Mutating a minibinder against a phosphohistidine phosphatase

A tyrosine on a strand, with two prolines nearby, marked the binding site on the target, a phosphohistidine phosphatase from Hymenobacteraceae.

Target sequence: MQRYLFICRHAETYDPYPLQPDFERELTPEGIRQANETGKWVREHYQKVDAILCSPARRASATAHIVANRLYFNHDHILYDPEIYNPKESQLLRSISQLPDSVKKVLLVSHNPALTQLLRNLVNKNLAYMEPGQVVAVSLQLEQWQDIYVTTGELAGSSLAQAL

Starting minibinder, 80 residues: DRKFFFSFMSPEELKKYARKALEYIEEMLRLGSVMGQEHFVSFAEALYEYMKERGLLSEEEEKRFEKALSKYYKILKKLT

The predicted pose of the binder on its target:
């Protein structure tokens, strides 16, 4: 069964001010623009997603909600997984593996460096470091999401094609 | 209408998400970092209510959730 994983790095975020909790760091105005462009790209090329899997950090949630607006995706259906807040690659894989098997197109909104590492390992290519707000489409032949651990994907596109 | 979405998840998947959500909220409260978390807490509360209605939580788990959510809203009210 063909499935799509849209790997999305949260958009540009302010540097922390002293004593600011990392959870609370906000998108910049440029970050808001980036997230809007990302949503437009996904809609233009893939039309919709069946799930959004998101880190609970403010910057990731804000990115996901902006993209959800562009996709007409119900914001109440966004899945939050604390394990993908500043994750290791293994935590990303675990979170993906637990998706309902009815999901064919999923947007994953999380953090570098783990996102870039996941992308590189899934498509077996030494791609460039993902940029803020960048989304990369990975095509997967999966019968179930649990098979993500043993599946190689194919690069299907990027919102920033020059950055690949 | 999150109940419909949760109905596609197994009890095991629901319990995993609930445990992760609760632990995240408890850590968030320990650090005093509640701003900008409204969407996530809303998700966690809906998950809690869905599981409670279906008897998927122990009495201890219910008490932990209730305590964490009550503390979150108390702190948020003071900040807003």
């Amino acid at each position: 069964m063909q499935r799509y994983l849209f790997i999305c790095r949260h958009a540009e975020t302010y540097d922390p001010y002293p004593l600011q909790p990392d959870f609370e760091r906000e998108l910049t105005p440029e970050g808001i623009r980036q997230a809007n462009e990302t949503g437009k790209w996904v809609r233009e090329h893939y039309q919709k997603v069946d799930a959004i899997l998101c880190s609970p950090a403010r910057r990731a949630s804000a990115t996901a909600h902006i993209v959800a607006n562009r996709l007409y995706f119900n914001h109440d259906h966004i899945l939050y997984d604390p394990e993908i807040y500043n994750p290791k690659e293994s935590q990303l894989l675990r979170s993906i593996s637990q998706l309902p098997d009815s999901v064919k197109k999923v947007l994953l909104v999380s953090h570098n460096p783990a996102l870039t590492q996941l992308l590189r390992n899934l498509v077996n290519k030494n791609l460039a470091y993902m940029e803020p707000g960048q989304v990369v489409a990975v095509s997967l032949q999966l019968e179930q999401w649990q098979d993500i651990y043993v599946t190689t994907g194919e690069l299907a596109g990027s919102s920033l094609a020059q950055a690949l | 209408d999150r109940k419909f979405f949760f109905s596609f998840m197994s009890p095991e998947e629901l319990k995993k998400y609930a445990r992760k959500a609760l632990e995240y909220i408890e850590e968030m409260l320990r650090l005093g970092s509640v701003m900008g978390q409204e969407h996530f807490v809303s998700f966690a509360e809906a998950l809690y209510e869905y599981m409670k209605e279906r008897g998927l939580l122990s009495e201890e788990e219910e008490k932990r959730f209730e305590k964490a959510l009550s503390k979150y809203y108390k702190i948020l009210k003071k900040l807003t």

Every structure here was computed, and every effect rests on a model's assessment of the interface, not on a measurement. Each design added one mutation to the template, meaning the best design so far, and was compared with it.

1. The sequence containing K20S was predicted to bind the target more tightly. In helix 2 of the binder, K20 had formed salt bridges with target D81 and E83 and rested against P82 and E83. Serine kept only the P82 contact. Meanwhile, binder K16 paired with target D81, binder M28 reached target F23, and binder F5 left target H77. The shorter side chain may have let the helix settle better while a neighbouring lysine took over a charge pair. This design became the template.

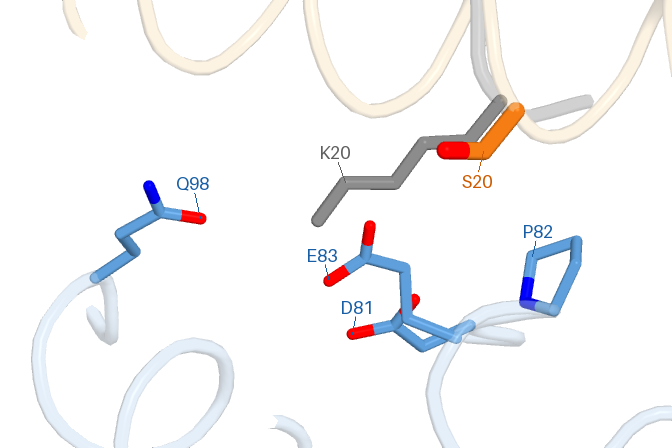
K20S near target D81, P82, E83 and Q98, with the old side chain gray, the new one orange and target residues blue. Dashes in these pictures mark polar contacts in a single prediction; the text follows the consensus of the predictions, so the two can differ.

2. All told, the F40N variant was predicted to bind far more weakly. In helix 3, F40 had lain against target P56, Y80 and P82, and with asparagine the model found no reliable placement for the binder. A small polar amide was probably a poor partner for those three rings.

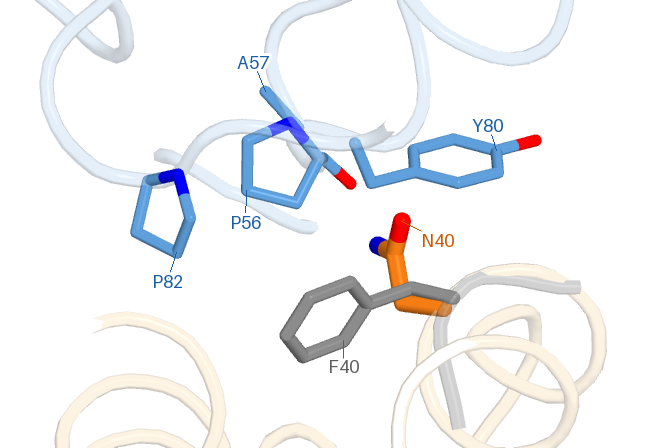
F40N laid onto the template's pose, beside target P56, Y80 and P82.

3. The binder was altered by D1E, and its modelled grip stayed about as it was. At the binder's N-terminus, D1 had hydrogen-bonded through its backbone to target H77, whereas glutamate only grazed that residue. This terminal contact apparently mattered little, and the template kept D1.

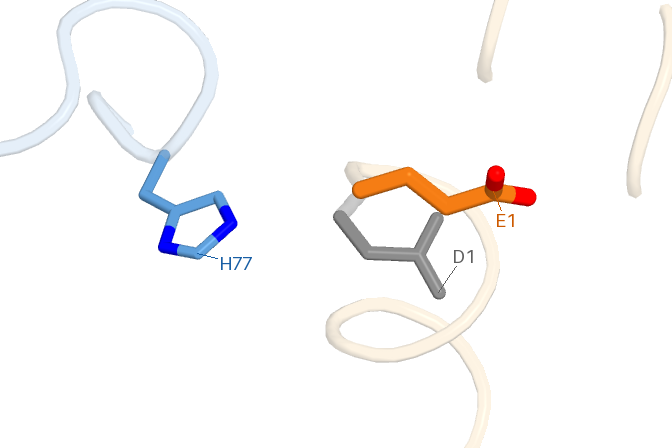
D1E beside target H77.

4. When Y24V was made, predicted binding went down sharply. From helix 2, Y24 had covered target P56, P82 and Y85, while valine met F23 and P82. Nearby contacts shifted too, with binder L31 leaving target F23 and binder H39 leaving target Y80. Valine probably lacked the reach and flat face to span this patch.

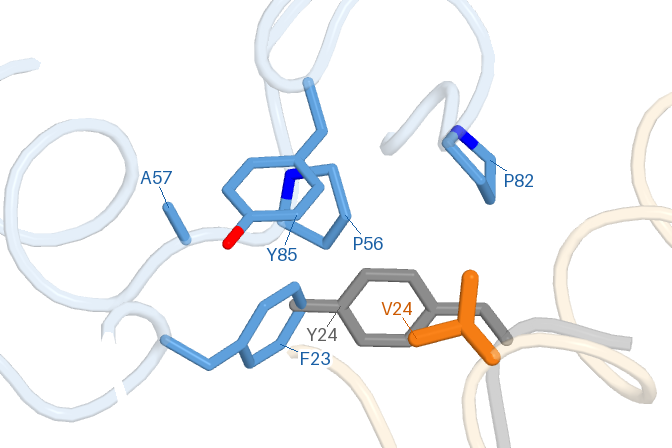
Y24V among target F23, P56, P82 and Y85.

5. The sequence containing F40L was computed to bind far more loosely. No dependable pose emerged to show what replaced the phenylalanine's contacts with target P56, Y80 and P82. Since leucine is also hydrophobic, the result suggested that the ring's size or shape mattered as well.

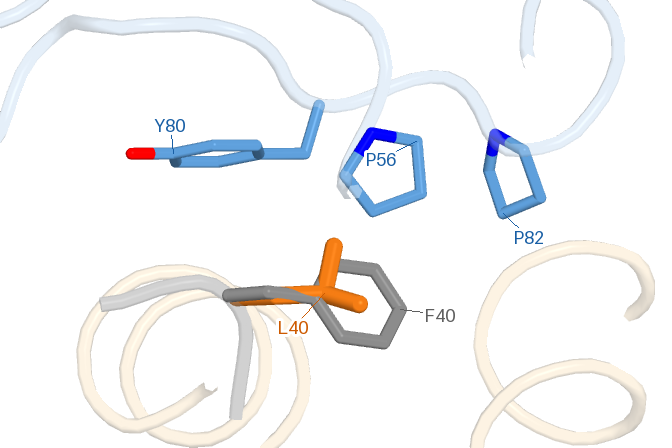
F40L overlaid on the template's pose, with target P56, Y80 and P82.

6. Overall, the F43I variant was expected to bind much more weakly. One turn along helix 3 from F40, F43 had pressed against target L79 and Y80. The isoleucine variant could not be placed with confidence. A shorter, beta-branched side chain may have covered the target strand less well.

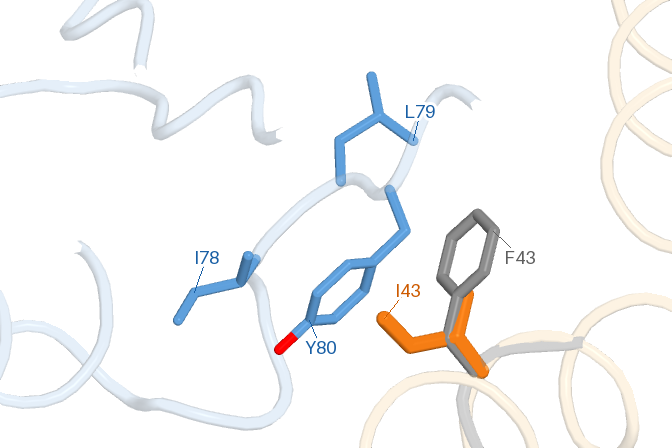
F43I laid onto the template's pose, near target I78, L79 and Y80.

7. The binder was altered by K16L, and its predicted grip loosened. In helix 2, K16 had formed a salt bridge with target D81 and touched E83 and Q98, but leucine found no lasting partner. Binder R2 also lost its salt bridge with target D76. New hydrogen bonds from binder Y17 and S20, to the target's Y80 backbone and E83 respectively, apparently did not compensate. A positive charge seemed better suited to this acidic stretch.

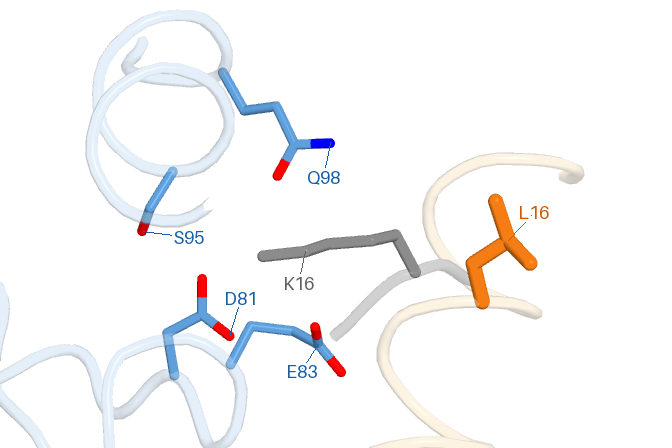
K16L near target D81, E83, S95 and Q98.

8. With Q37V in the binder, computed binding went down. From the loop before helix 3, Q37 had hydrogen-bonded to the backbone of target P56. Valine, whose side chain cannot make such a bond, scarcely reached the proline. The loss of length and polarity may explain the decline.

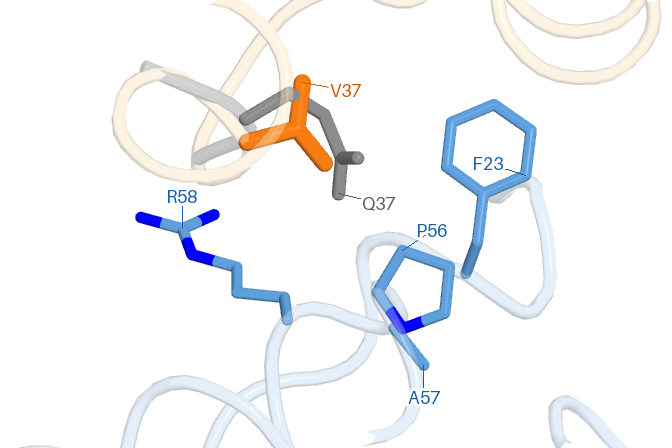
Q37V beside target F23, P56, A57 and R58.

9. The sequence containing Q37R was predicted to bind much more loosely. Where glutamine had reached the target's P56 backbone, arginine gave no trustworthy pose. Its bulk, or repulsion from nearby target R58, could have been responsible.

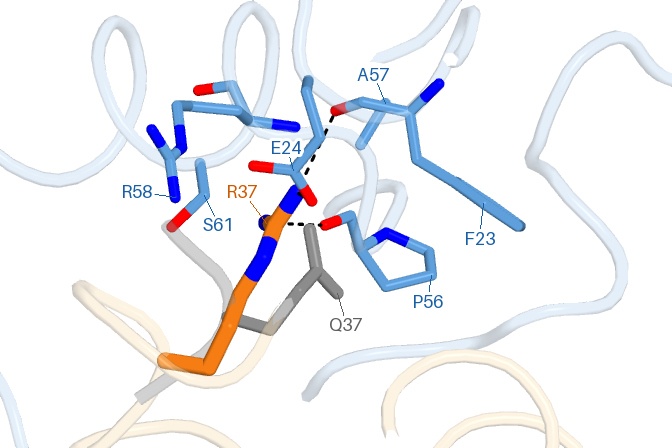
Q37R among target F23, E24, P56, R58 and S61.

10. All told, the Y24K variant bound far more weakly in the model. The tyrosine had rested on target P56, P82 and Y85, but with lysine the arrangement of the complex was uncertain. Taken with Y24V, this suggested that neither a small hydrophobic group nor a long charged one could replace the ring.

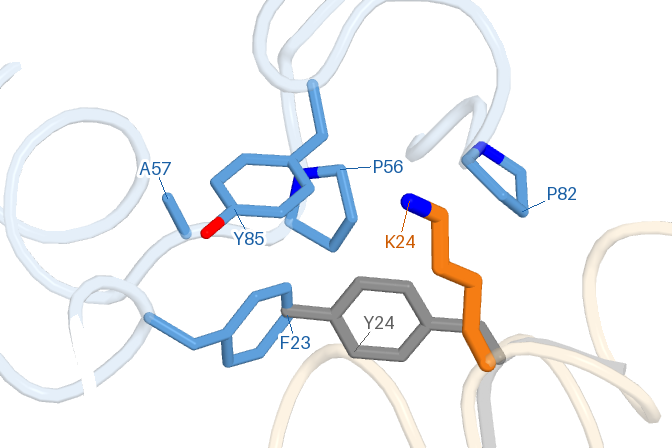
Y24K near target F23, P56, P82 and Y85.

11. The binder was altered by G36W, which greatly loosened its predicted grip. This loop glycine had only brushed target R58, and tryptophan lay against it. The hydrogen bonds seen with K16L appeared again, but binder R2 and K16 lost their salt bridges with target D76 and D81. The large ring may have shifted the binder, or the loop may have needed glycine's flexibility.

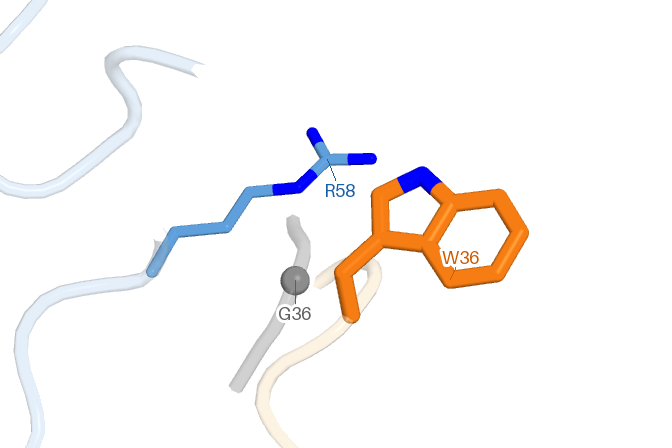
G36W beside target R58.

12. When F5L was made, predicted binding went up. In helix 1, the template's F5 had leaned on target L79, whereas leucine met target H77. The smaller hydrophobic side chain perhaps fitted this edge of the site better. Binder Q37 lost its hydrogen bond to the target's P56 backbone, so that bond was apparently dispensable here. This design, carrying K20S and F5L, became the template.

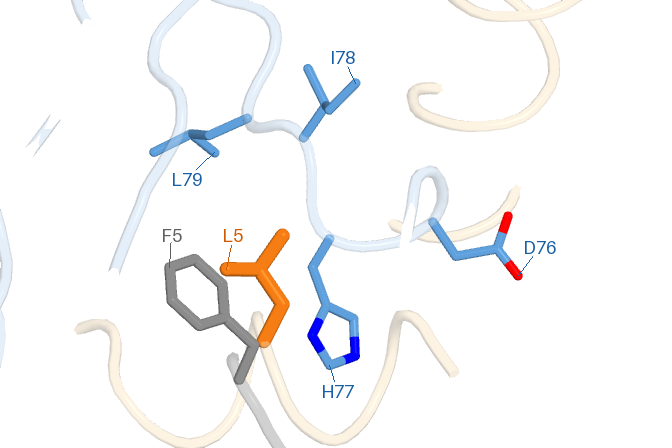
F5L near target D76, H77, I78 and L79.

13. The sequence containing Y24K, now on the new template, was predicted to bind far more loosely. Here Y24 had contacted target F23 as well as P56, P82 and Y85, and lysine again left the binder without a convincing placement. The change in helix 1 had not relieved the apparent need for a ring in helix 2.

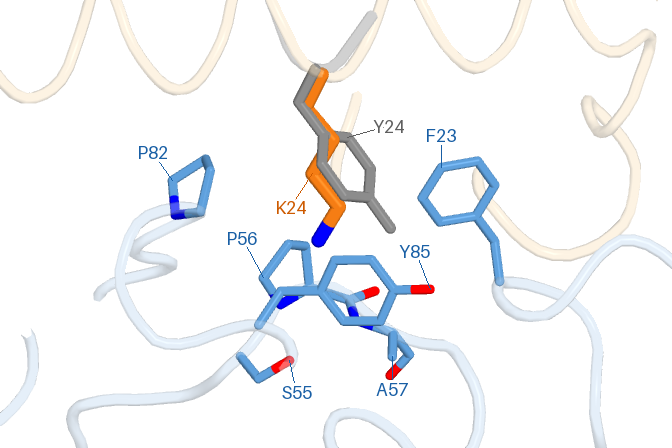
Y24K laid onto the template's pose, among target F23, P56, P82 and Y85.

14. Overall, the L5E variant was computed to bind much more weakly. Leucine had sat against target H77, while glutamate yielded no reliable complex. A negative charge near target D76, together with the loss of nonpolar surface, was a plausible cause. The template kept L5.

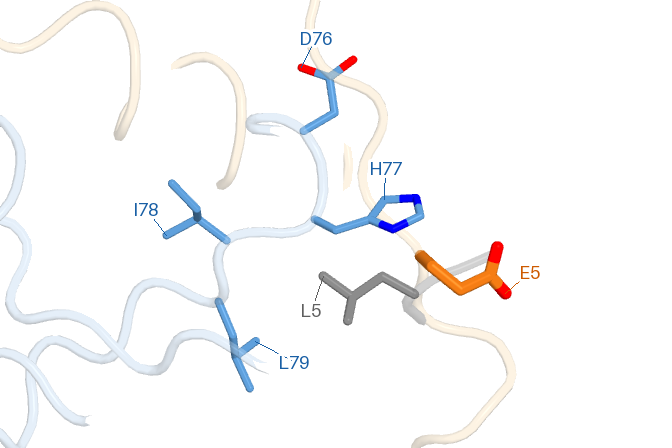
L5E overlaid on the template's pose, beside target D76, H77, I78 and L79.

15. The binder was altered by F8L, and its modelled grip tightened. At this helix 1 position, both phenylalanine and leucine rested on target P100, so the contacts did not explain the gain. The mutation was kept.

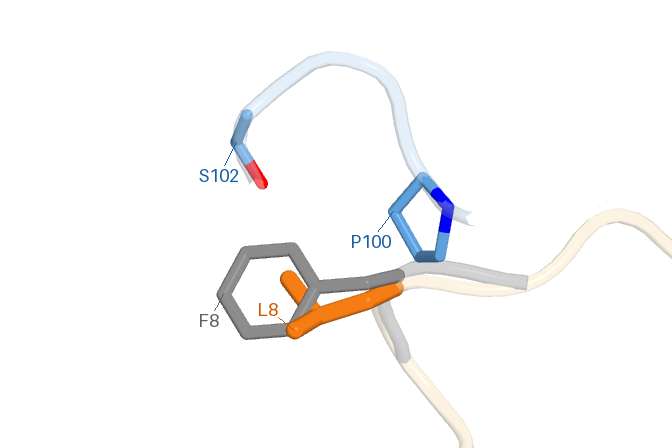
F8L beside target P100 and S102.

The best design carried F5L, F8L and K20S. It had a confidently modelled interface and was predicted to bind far better than the starting design.

Final sequence: DRKFLFSLMSPEELKKYARSALEYIEEMLRLGSVMGQEHFVSFAEALYEYMKERGLLSEEEEKRFEKALSKYYKILKKLT

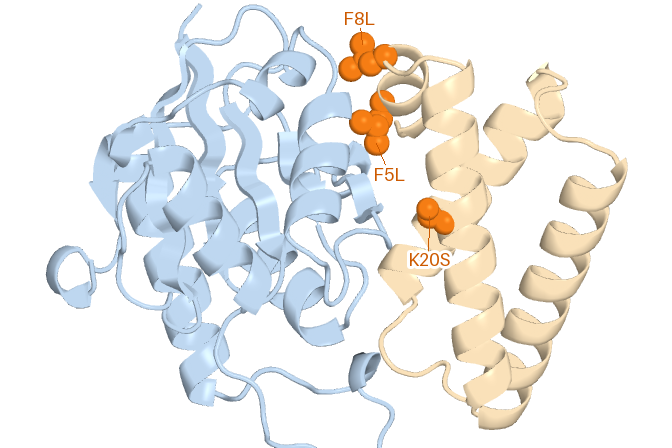
The final complex, with the target pale blue, the binder pale orange and the side chains from F5L, F8L and K20S as orange spheres.

For this target, the predictions favored three aromatic binder residues at the centre: Y24 against target P56, P82 and Y85, F40 against P56, Y80 and P82, and F43 against L79 and Y80. Every replacement tried there was non-aromatic and very costly. Beside target D81 to E83, they favored a small serine over lysine at binder position 20, and lysine over leucine at 16. In helix 1, leucine was preferred to phenylalanine at positions 5 and 8, facing target H77 and P100. The predictions argued against glutamate at binder position 5, tryptophan in place of the loop's G36, and valine or arginine in place of the neutral, polar Q37.